# Nanobody replacements against a bacterial UDP-N-acetylglucosamine O-acyltransferase

The binder covers two helical stretches and the loop between them on a bacterial acyl-(acyl-carrier-protein)–UDP-N-acetylglucosamine O-acyltransferase. All structures here are models, so every effect on binding is a prediction and none is a measurement.

Target sequence: MAYAHIAHDCVVGSNVIMANCATLAGHVEVDNYVIFGGLCAVHQFCRIGKYAFISGLTGIPKDVPPYIIAAGPRAKPYGLNVVGLERHNFSKEEILILKKAYRLLFRSSLPLNTSLKIIQEELEGKHIEELVDFITNSKRGICR

Starting nanobody: EVQLVESGGGLVQAGGSLRLSCVASGITISDDVTAWYRQPPGNERDWVATIYSKGTLYADSVKGRFTVSRDNAKNTLYLQMNSLEPEDTATYYCWDLDDEIWGQGTLVTVSS

Co-folded model of the target and the binder:
Amino acid sequence: MAYAHIAHDCVVGSNVIMANCATLAGHVEVDNYVIFGGLCAVHQFCRIGKYAFISGLTGIPKDVPPYIIAAGPRAKPYGLNVVGLERHNFSKEEILILKKAYRLLFRSSLPLNTSLKIIQEELEGKHIEELVDFITNSKRGICR
Amino acid sequence: EVQLVESGGGLVQAGGSLRLSCVASGITISDDVTAWYRQPPGNERDWVATIYSKGTLYADSVKGRFTVSRDNAKNTLYLQMNSLEPEDTATYYCWDLDDEIWGQGTLVTVSS
């Protein structure tokens, strides 16, 4: 895309789309199937989880978990990326489980560690494992 | 139709106790993550307590004073509140994960 920029030491996965003027600072990691809207900017050392959708004009100061929509000049979660997941053949059951995890993480007003404890003990599946692993290994913290 | 209906609120003196109830219909709460929240006057909703398949969890501010439980036969979630303080004054809500719904709330007023 025109004027898209990837700074030094970034790692970019497969099937990533960067619209016009999307910019990654140094040491950014982007997982598979991430979509960036135009004029997005990602702070150095951030990680963007698989299947995330980054809305246009989004500024990303912290890690973005997999499977979510992030938006705003200081990115916040705006829901599960249901459309993207459906396009990649996630089952209705897989999407339902991810919606429950999303609600616990971002809609419940629970402390993060409490949300993760409940998610790990109540919800199952490889996508849940990936979501929990991403969050627990986040050094910068996640956009919330 | 899924509904959550809270009851048991009222006026109580500091140091007193109340038991709140949340009757669920259209959903079986024994298989779900359910929780109590409270909204103090003029403030945001705060998490109070959660019950799920592996046990119960509590906010630090209520640990040791509040107990969440459920009665599967009555499809009812309870919050036993002991040693109440004026800071516990709030509208109390129950919440359900599977349907992401809230009850109407029950007001608890703790006088000094």
């Amino acid at each position: 895309m025109a004027y898209a920029h990837i700074a030094h030491d970034c790692v970019v996965g497969s099937n990533v789309i960067m619209a016009n003027c999307a910019t990654l600072a140094g040491h950014v990691e982007v997982d598979n199937y991430v979509i960036f809207g135009g004029l997005c900017a990602v702070h150095q050392f951030c990680r963007i989880g698989k299947y995330a959708f980054i809305s246009g004009l989004t500024g990303i100061p912290k890690d973005v978990p997999p499977y979510i929509i992030a938006a705003g000049p200081r990115a916040k979660p705006y829901g599960l990326n249901v459309v993207g997941l459906e396009r990649h053949n996630f089952s209705k059951e897989e999407i339902l489980i991810l919606k429950k995890a999303y609600r616990l993480l971002f809609r419940s007003s629970l402390p993060l560690n409490t949300s993760l404890k409940i998610i790990q003990e109540e919800l199952e599946g490889k996508h849940i494992e990936e979501l929990v692993d991403f969050i627990t290994n986040s050094k910068r913290g996640i956009c919330r | 139709e899924v509904q959550l209906v809270e009851s048991g609120g009222g006026l109580v003196q500091a140091g007193g106790s109340l038991r709140l109830s949340c009757v669920a219909s259209g959903i079986t709460i024994s298989d779900d993550v359910t929780a109590w929240y409270r909204q103090p006057p003029g403030n945001e909703r705060d998490w109070v307590a959660t019950i799920y398949s592996k046990g119960t969890l509590y906010a630090d501010s209520v640990k040791g004073r509040f107990t969440v439980s459920r009665d599967n036969a009555k499809n009812t979630l309870y919050l036993q509140m002991n040693s109440l303080e004026p800071e516990d004054t709030a509208t109390y809500y129950c919440w359900d994960l599977d349907d992401e719904i809230w009850g109407q709330g029950t007001l608890v007023t703790v006088s000094s």

Numbering is sequential along each chain and follows no antibody scheme. The target's first helical stretch presents K100, R103, L104 and R107, mostly positive charges. Its loop runs from S108 to P111, and its second stretch presents T114, K117, I118 and the acidic E121 and E122.

The nanobody's CDR3 faces the first stretch, its framework residues Y37 and W47 meet the loop, and CDR1 and CDR2 face the second stretch. Each mutant is built on and compared with the template, the best design so far, beginning with the starting nanobody.

## D31T and L97Q

The D31T/L97Q mutant is predicted to be far less able to bind the target than the template. Position 31 in CDR1 only grazes target E122 with either side chain. In CDR3, L97 lies against target R103 and L104 and makes a backbone hydrogen bond to R103. Glutamine keeps the L104 contact but trades R103 for a hydrogen bond to the backbone of target K100. A polar amide may suit this greasy spot poorly, though the two replacements are not tested apart.

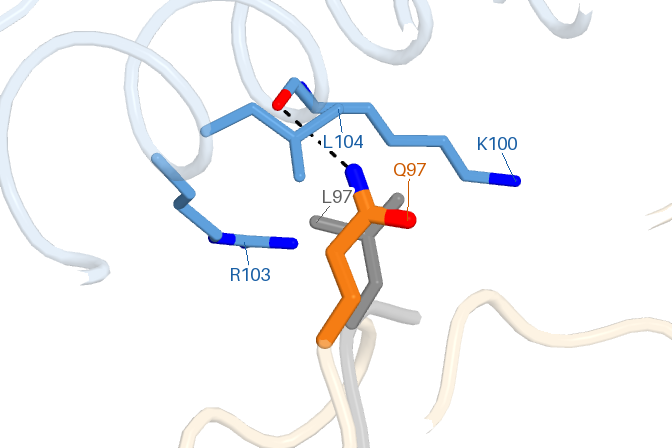
L97Q beside target K100, R103 and L104, with the old side chain gray, the new one orange and target residues blue. Throughout, dashed lines are the polar contacts of just the one model drawn; the text counts only contacts that most of the models share.

## S53G, K54R and L97F

The predicted affinity conferred by S53G, K54R and L97F trails the template's by a wide margin. In CDR2, glycine gives up the serine's side-chain hydrogen bond to target E122, while R54 adds backbone-mediated bonds to E121 and E122. F97 leaves target R103 and lies against L104, S108 and L110. Binder D98 also loses its salt bridge to target K100 and its backbone bond to R103, which suggests that CDR3 is displaced.

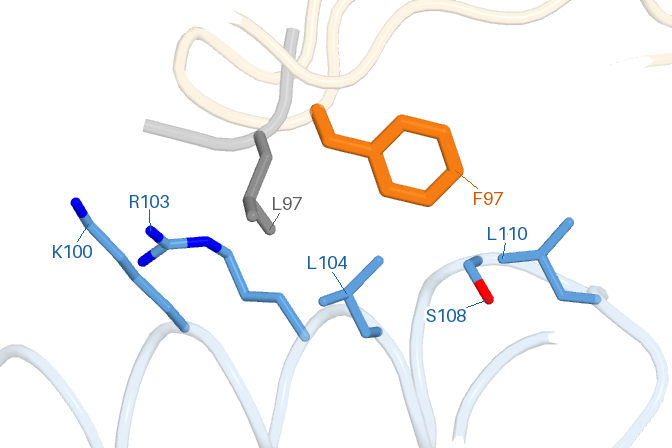
L97F with target K100, R103, L104, S108 and L110.

## T50Y, W95V and E100K

With T50Y, W95V and E100K included, the binder is expected to underperform the template badly. The model finds no reliable placement, so only the old contacts offer clues. Binder E100 forms salt bridges with target R103 and R107, which a lysine would probably repel. Valine is much smaller than W95, which rests on target S108, and tyrosine adds bulk where T50 only brushes target L110 and I118.

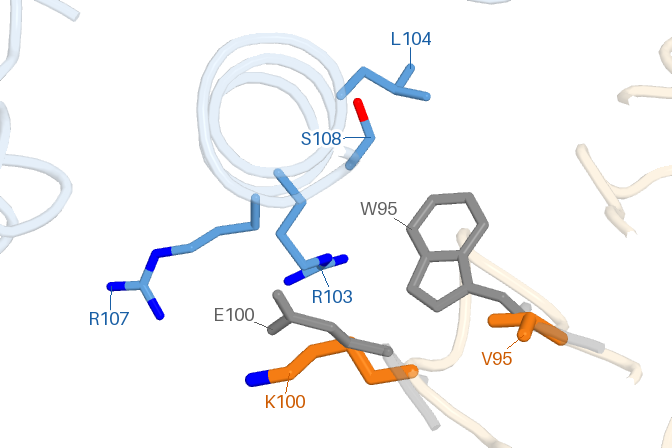
E100K and W95V with target R103, L104, R107 and S108.

## Y52R and D98Y

With Y52R and D98Y, affinity for the target is predicted to fall steeply, and the binding mode is uncertain. In the template, Y52 of CDR2 lies against target I118 and E121 and hydrogen-bonds to E121, while D98 pairs with target K100. Removing that ring and that negative charge plausibly loosens both ends of the interface.

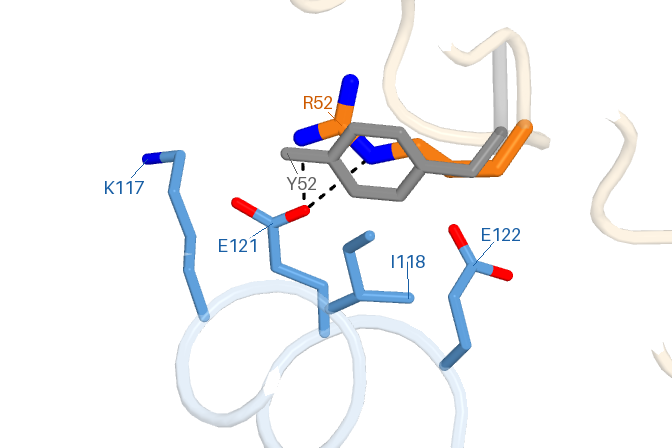
Y52R with target K117, I118, E121 and E122.

## V33P, Y52E and L97I

The V33P/Y52E/L97I mutant is computed to bind far worse and has no dependable docked structure. Glutamate at 52 would put a negative charge beside target E121. Proline may distort CDR1 where V33 touches target I118 and E122, and isoleucine reshapes the side chain facing target L104. Their separate effects are unknown.

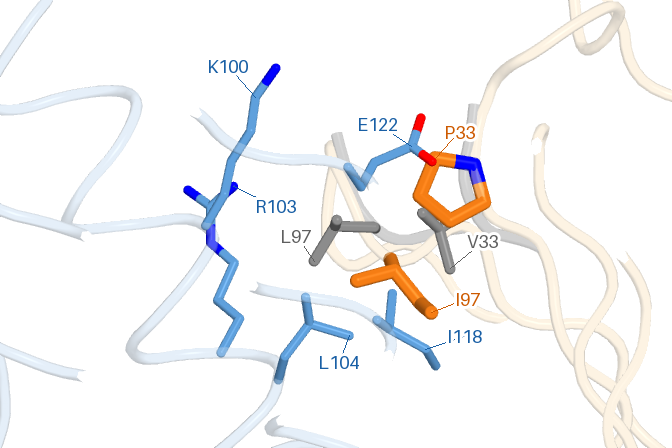
L97I and V33P, laid onto the template's pose, with target K100, R103, L104, I118 and E122.

## Y52F and L97Y

Y52F with L97Y is predicted to leave the binder much less able to bind, with no trustworthy pose. Phenylalanine keeps the ring at 52 but lacks the hydroxyl that can bond to target E121. Tyrosine at 97 may be too bulky for the leucine's place against target R103 and L104. Either replacement could be responsible.

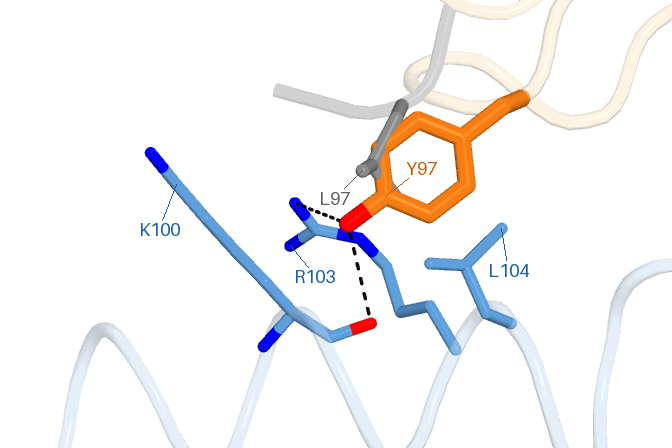
L97Y with target K100, R103 and L104.

## D31E, L57R and L97F

The modeled affinity conferred by D31E, L57R and L97F trails that of the template. E31, like the aspartate, hardly reaches target E122. In CDR2, L57 lies on target K117 and I118. Arginine keeps these contacts, reaches T114 and forms a salt bridge with E121, but brings its positive charge close to K117. F97 again loses target R103 while touching L104 and S108. That loss or the repulsion may outweigh the new salt bridge.

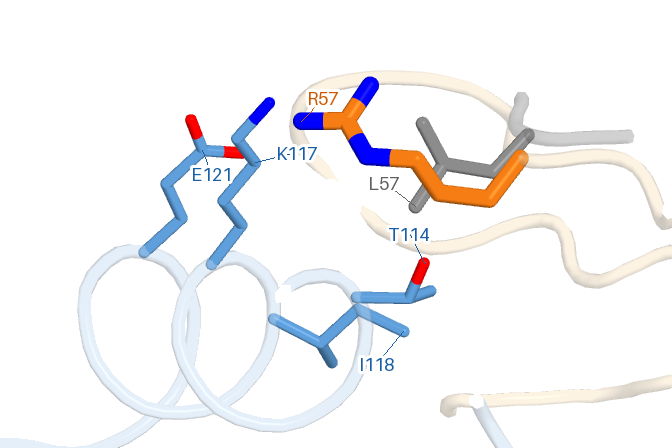
L57R with target T114, K117, I118 and E121.

## Y52D and L57V

As long as Y52D and L57V are present, the binder is expected to fall far short of the template. No convincing complex emerges. Both replacements shorten side chains that cover target I118, and aspartate would also face the like charge of target E121. Together they probably strip away much of CDR2's hold.

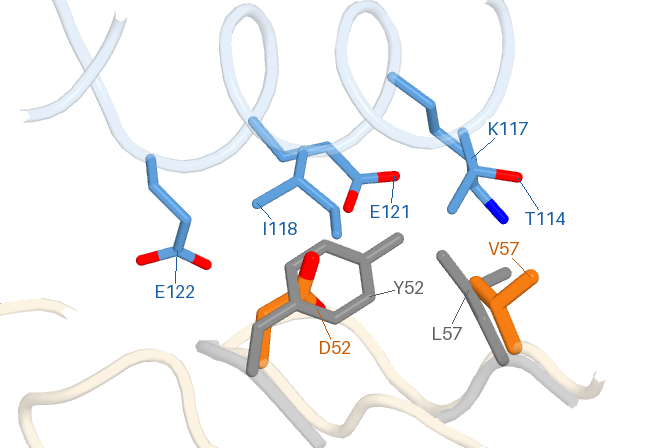
Y52D and L57V with target T114, K117, I118, E121 and E122.

## L97I and E100D

With L97I and E100D, predicted affinity decreases. I97 keeps target L104 and the backbone bond to R103, but its side chain shifts from R103 to target K100. The shorter D100 still touches target R103, yet forms a salt bridge only with R107. A looser hold on R103 from both positions is a possible explanation.

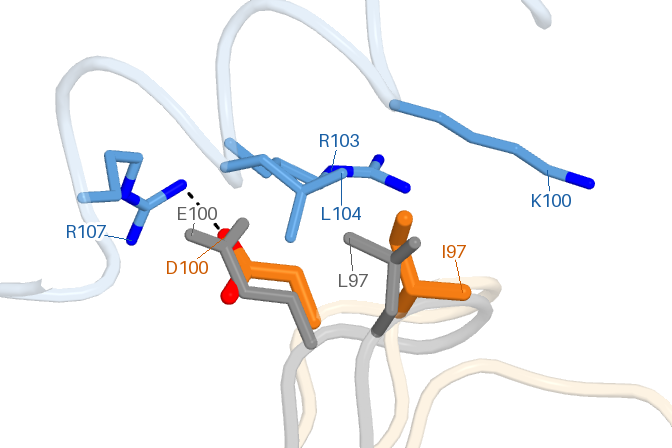
L97I and E100D with target K100, R103, L104 and R107.

## S53K, L97I and E100Q

The S53K/L97I/E100Q mutant is predicted to bind about as well as the template, which stays in place. K53 keeps only the backbone bond to target E122, and I97 touches only target L104. Neutral Q100 still lies against target R103 but exchanges its salt bridges for a hydrogen bond to the backbone of R107.

Elsewhere, binder V33 moves from target E122 to L104, and binder K54 gains a backbone bond to E122. These gains, or the extra positive charge near the target's glutamates, may offset the losses.

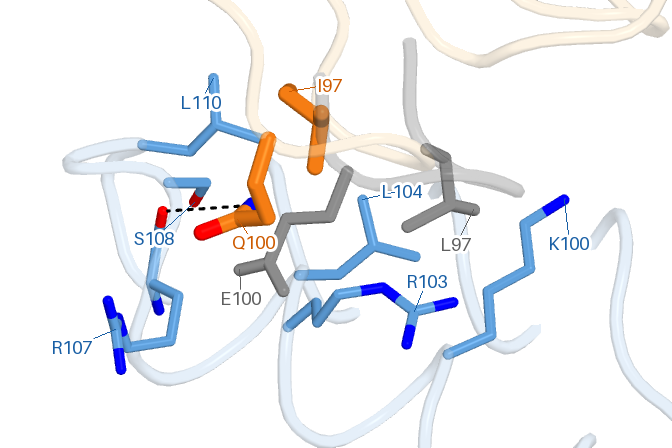
L97I and E100Q with target K100, R103, L104, R107, S108 and L110.

## D31G, V33I and E100D

The D31G/V33I/E100D mutant is predicted to be better able to bind the target and becomes the template. Glycine makes no lasting contact and removes an acid from near target E122. I33 settles on target L104, a good hydrophobic match, whereas valine touched I118 and E122. With leucine at 97, D100 now forms salt bridges with both target R103 and R107.

Binder W95 gains contact with those arginines, and D98 nestles against target K100. In exchange, binder W47 leaves target P111 and T114, and S53 loses its backbone bond to E122. The binder seems to lean toward the first helical stretch, though no single replacement can be credited.

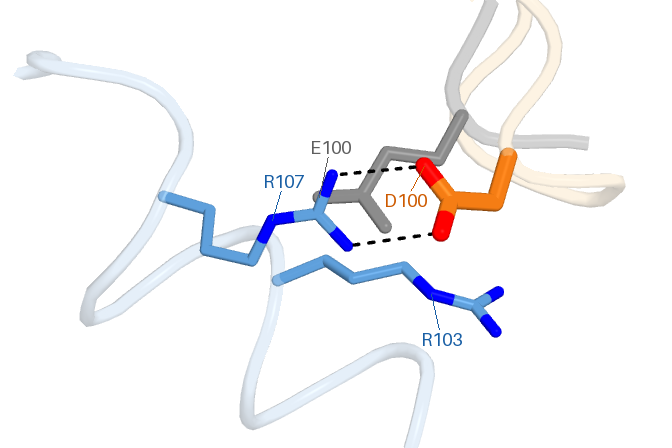
E100D with target R103 and R107.

## L57Y, L97I and D100E

The computed affinity conferred by L57Y, L97I and D100E falls below that of the new template. Y57 adds target T114 to the leucine's I118 contact, and E100 keeps both salt bridges. However, I97 no longer packs against target R103, and binder W95 loses R103, R107 and S108. The CDR3 replacements may unseat the tryptophan, a cost that W47's renewed contact with target P111 would hardly repay.

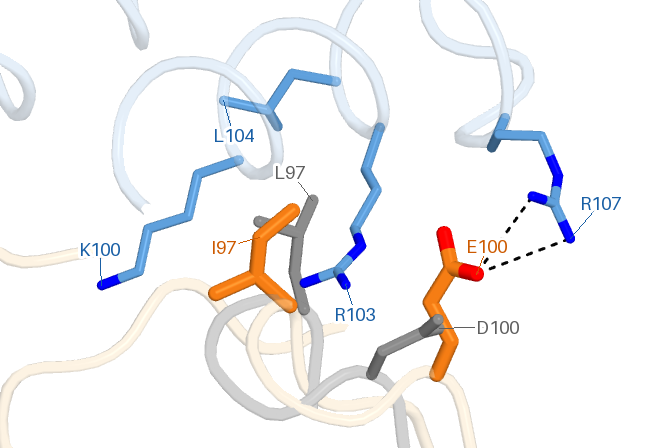
L97I and D100E with target K100, R103, L104 and R107.

## T34L and L57F

With T34L and L57F included, the binder is expected to outbind the template, and both are carried forward. In the template, L57 touches only target I118, whereas the phenylalanine ring spreads over T114, K117 and I118. This broader cover is a plausible source of the gain. Position 34 in CDR1 has no persistent target contact before or after, but an indirect contribution cannot be excluded.

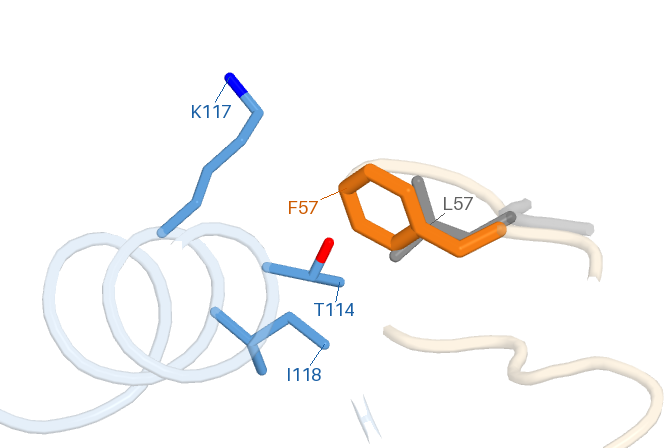
L57F with target T114, K117 and I118.

## I33K and T50K

With I33K and T50K, affinity will probably drop sharply, and the model cannot place the binder with confidence. I33 rests on target L104, and T50 sits at the edge of target L110 and I118. Lysines here would likely bury charges against hydrocarbon side chains that cannot compensate for them.

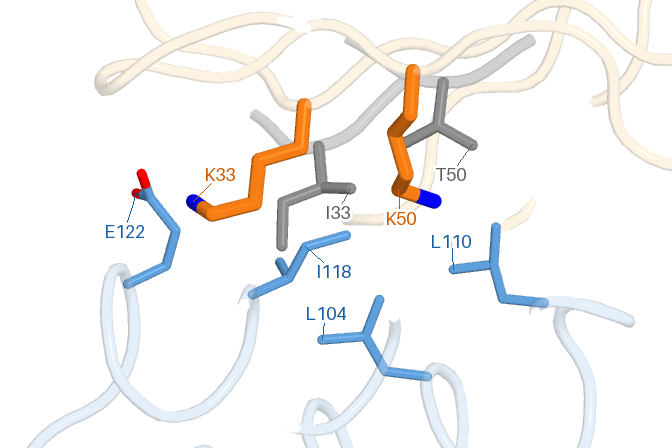
I33K and T50K with target L104, L110, I118 and E122.

## F57L, W95R and D100S

The F57L/W95R/D100S mutant is predicted to bind worse than the template. Here leucine reaches the same target residues as F57, so the clearer changes lie in CDR3. R95 hydrogen-bonds to the backbone of target R107 and S108 but loses the tryptophan's packing. S100 forms no salt bridges and only skims target R103, and binder L97 loses its backbone bond to R103. Adding positive charge and removing negative charge probably suits this basic patch poorly.

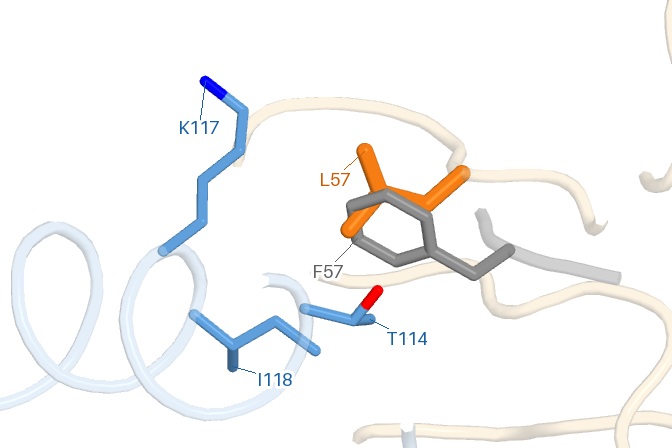
F57L with target T114, K117 and I118.

## W95E, L97V and D100W

W95E, L97V and D100W together are predicted to leave the binder far less able to bind, with no credible pose. Glutamate could complement the target's arginines, but cannot cover them as W95 does. Valine has less reach toward target L104, and tryptophan at 100 replaces the salt bridges to R103 and R107 with bulk.

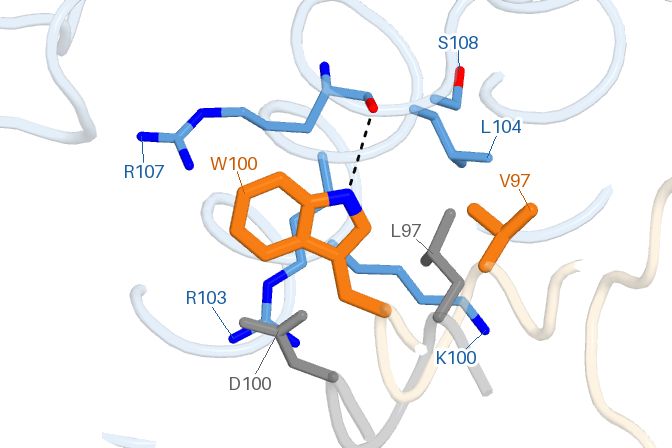
L97V and D100W with target K100, R103, L104, R107 and S108.

## F57Y and D99E

The predicted affinity conferred by F57Y and D99E roughly equals that of the template, so neither is kept. Y57 retains target T114 and I118 but loses K117, suggesting that either ring serves here. Position 99 in CDR3 stays clear of the target with either acid.

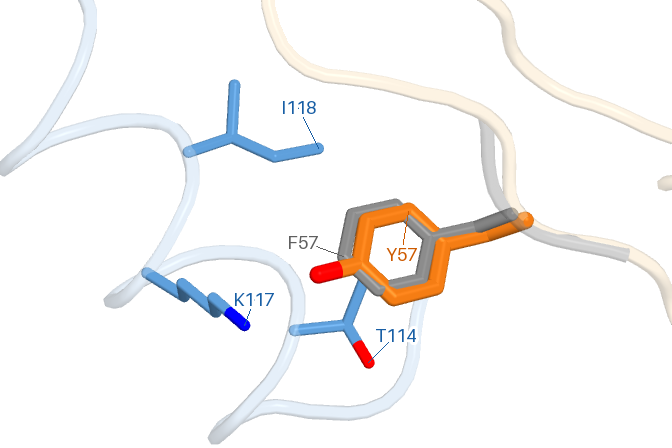
F57Y with target T114, K117 and I118.

## The resulting design

The best design carries D31G, V33I, T34L, L57F and E100D. It is predicted to bind far better than the starting nanobody, through a confidently modeled interface.

Final nanobody: EVQLVESGGGLVQAGGSLRLSCVASGITISGDILAWYRQPPGNERDWVATIYSKGTFYADSVKGRFTVSRDNAKNTLYLQMNSLEPEDTATYYCWDLDDDIWGQGTLVTVSS

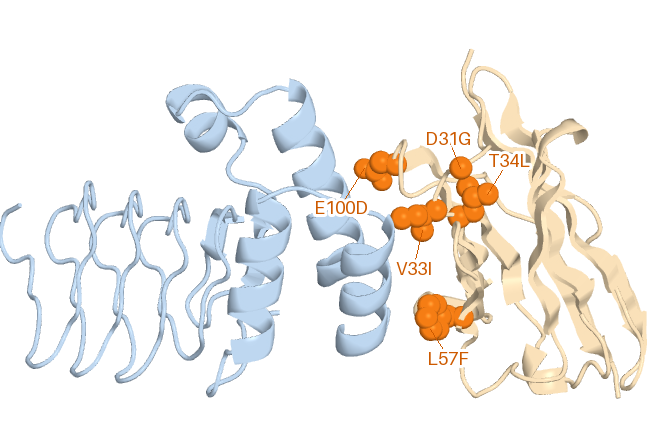
The final complex, with the target pale blue, the binder pale orange and side chains that differ from the start as orange spheres.

## What the predictions favor

Against the target's basic stretch, the predictions favor a CDR3 that combines acids with hydrophobic packing. Binder D98 pairs with target K100, and binder D100 with R103 and R107, although one mutant with glutamine at 100 holds level. Binder W95 covers the arginines, while L97 and I33 meet target L104. No mutant replacing L97 improves on its template.

Across the target's loop, framework Y37 bonds to the backbone of S108 and W47 rests on L110. On the second stretch, the models favor an aromatic ring at binder position 57 over target T114 and I118, Y52 bonding to target E121, and S53 bonding to target E122.

Since replacements always come in groups, the warnings are inferences. The predictions argue against losing Y52 or W95, placing bulky rings at 97, putting lysines at 33 and 50 beside the hydrophobic center, and facing either charged patch with a like charge.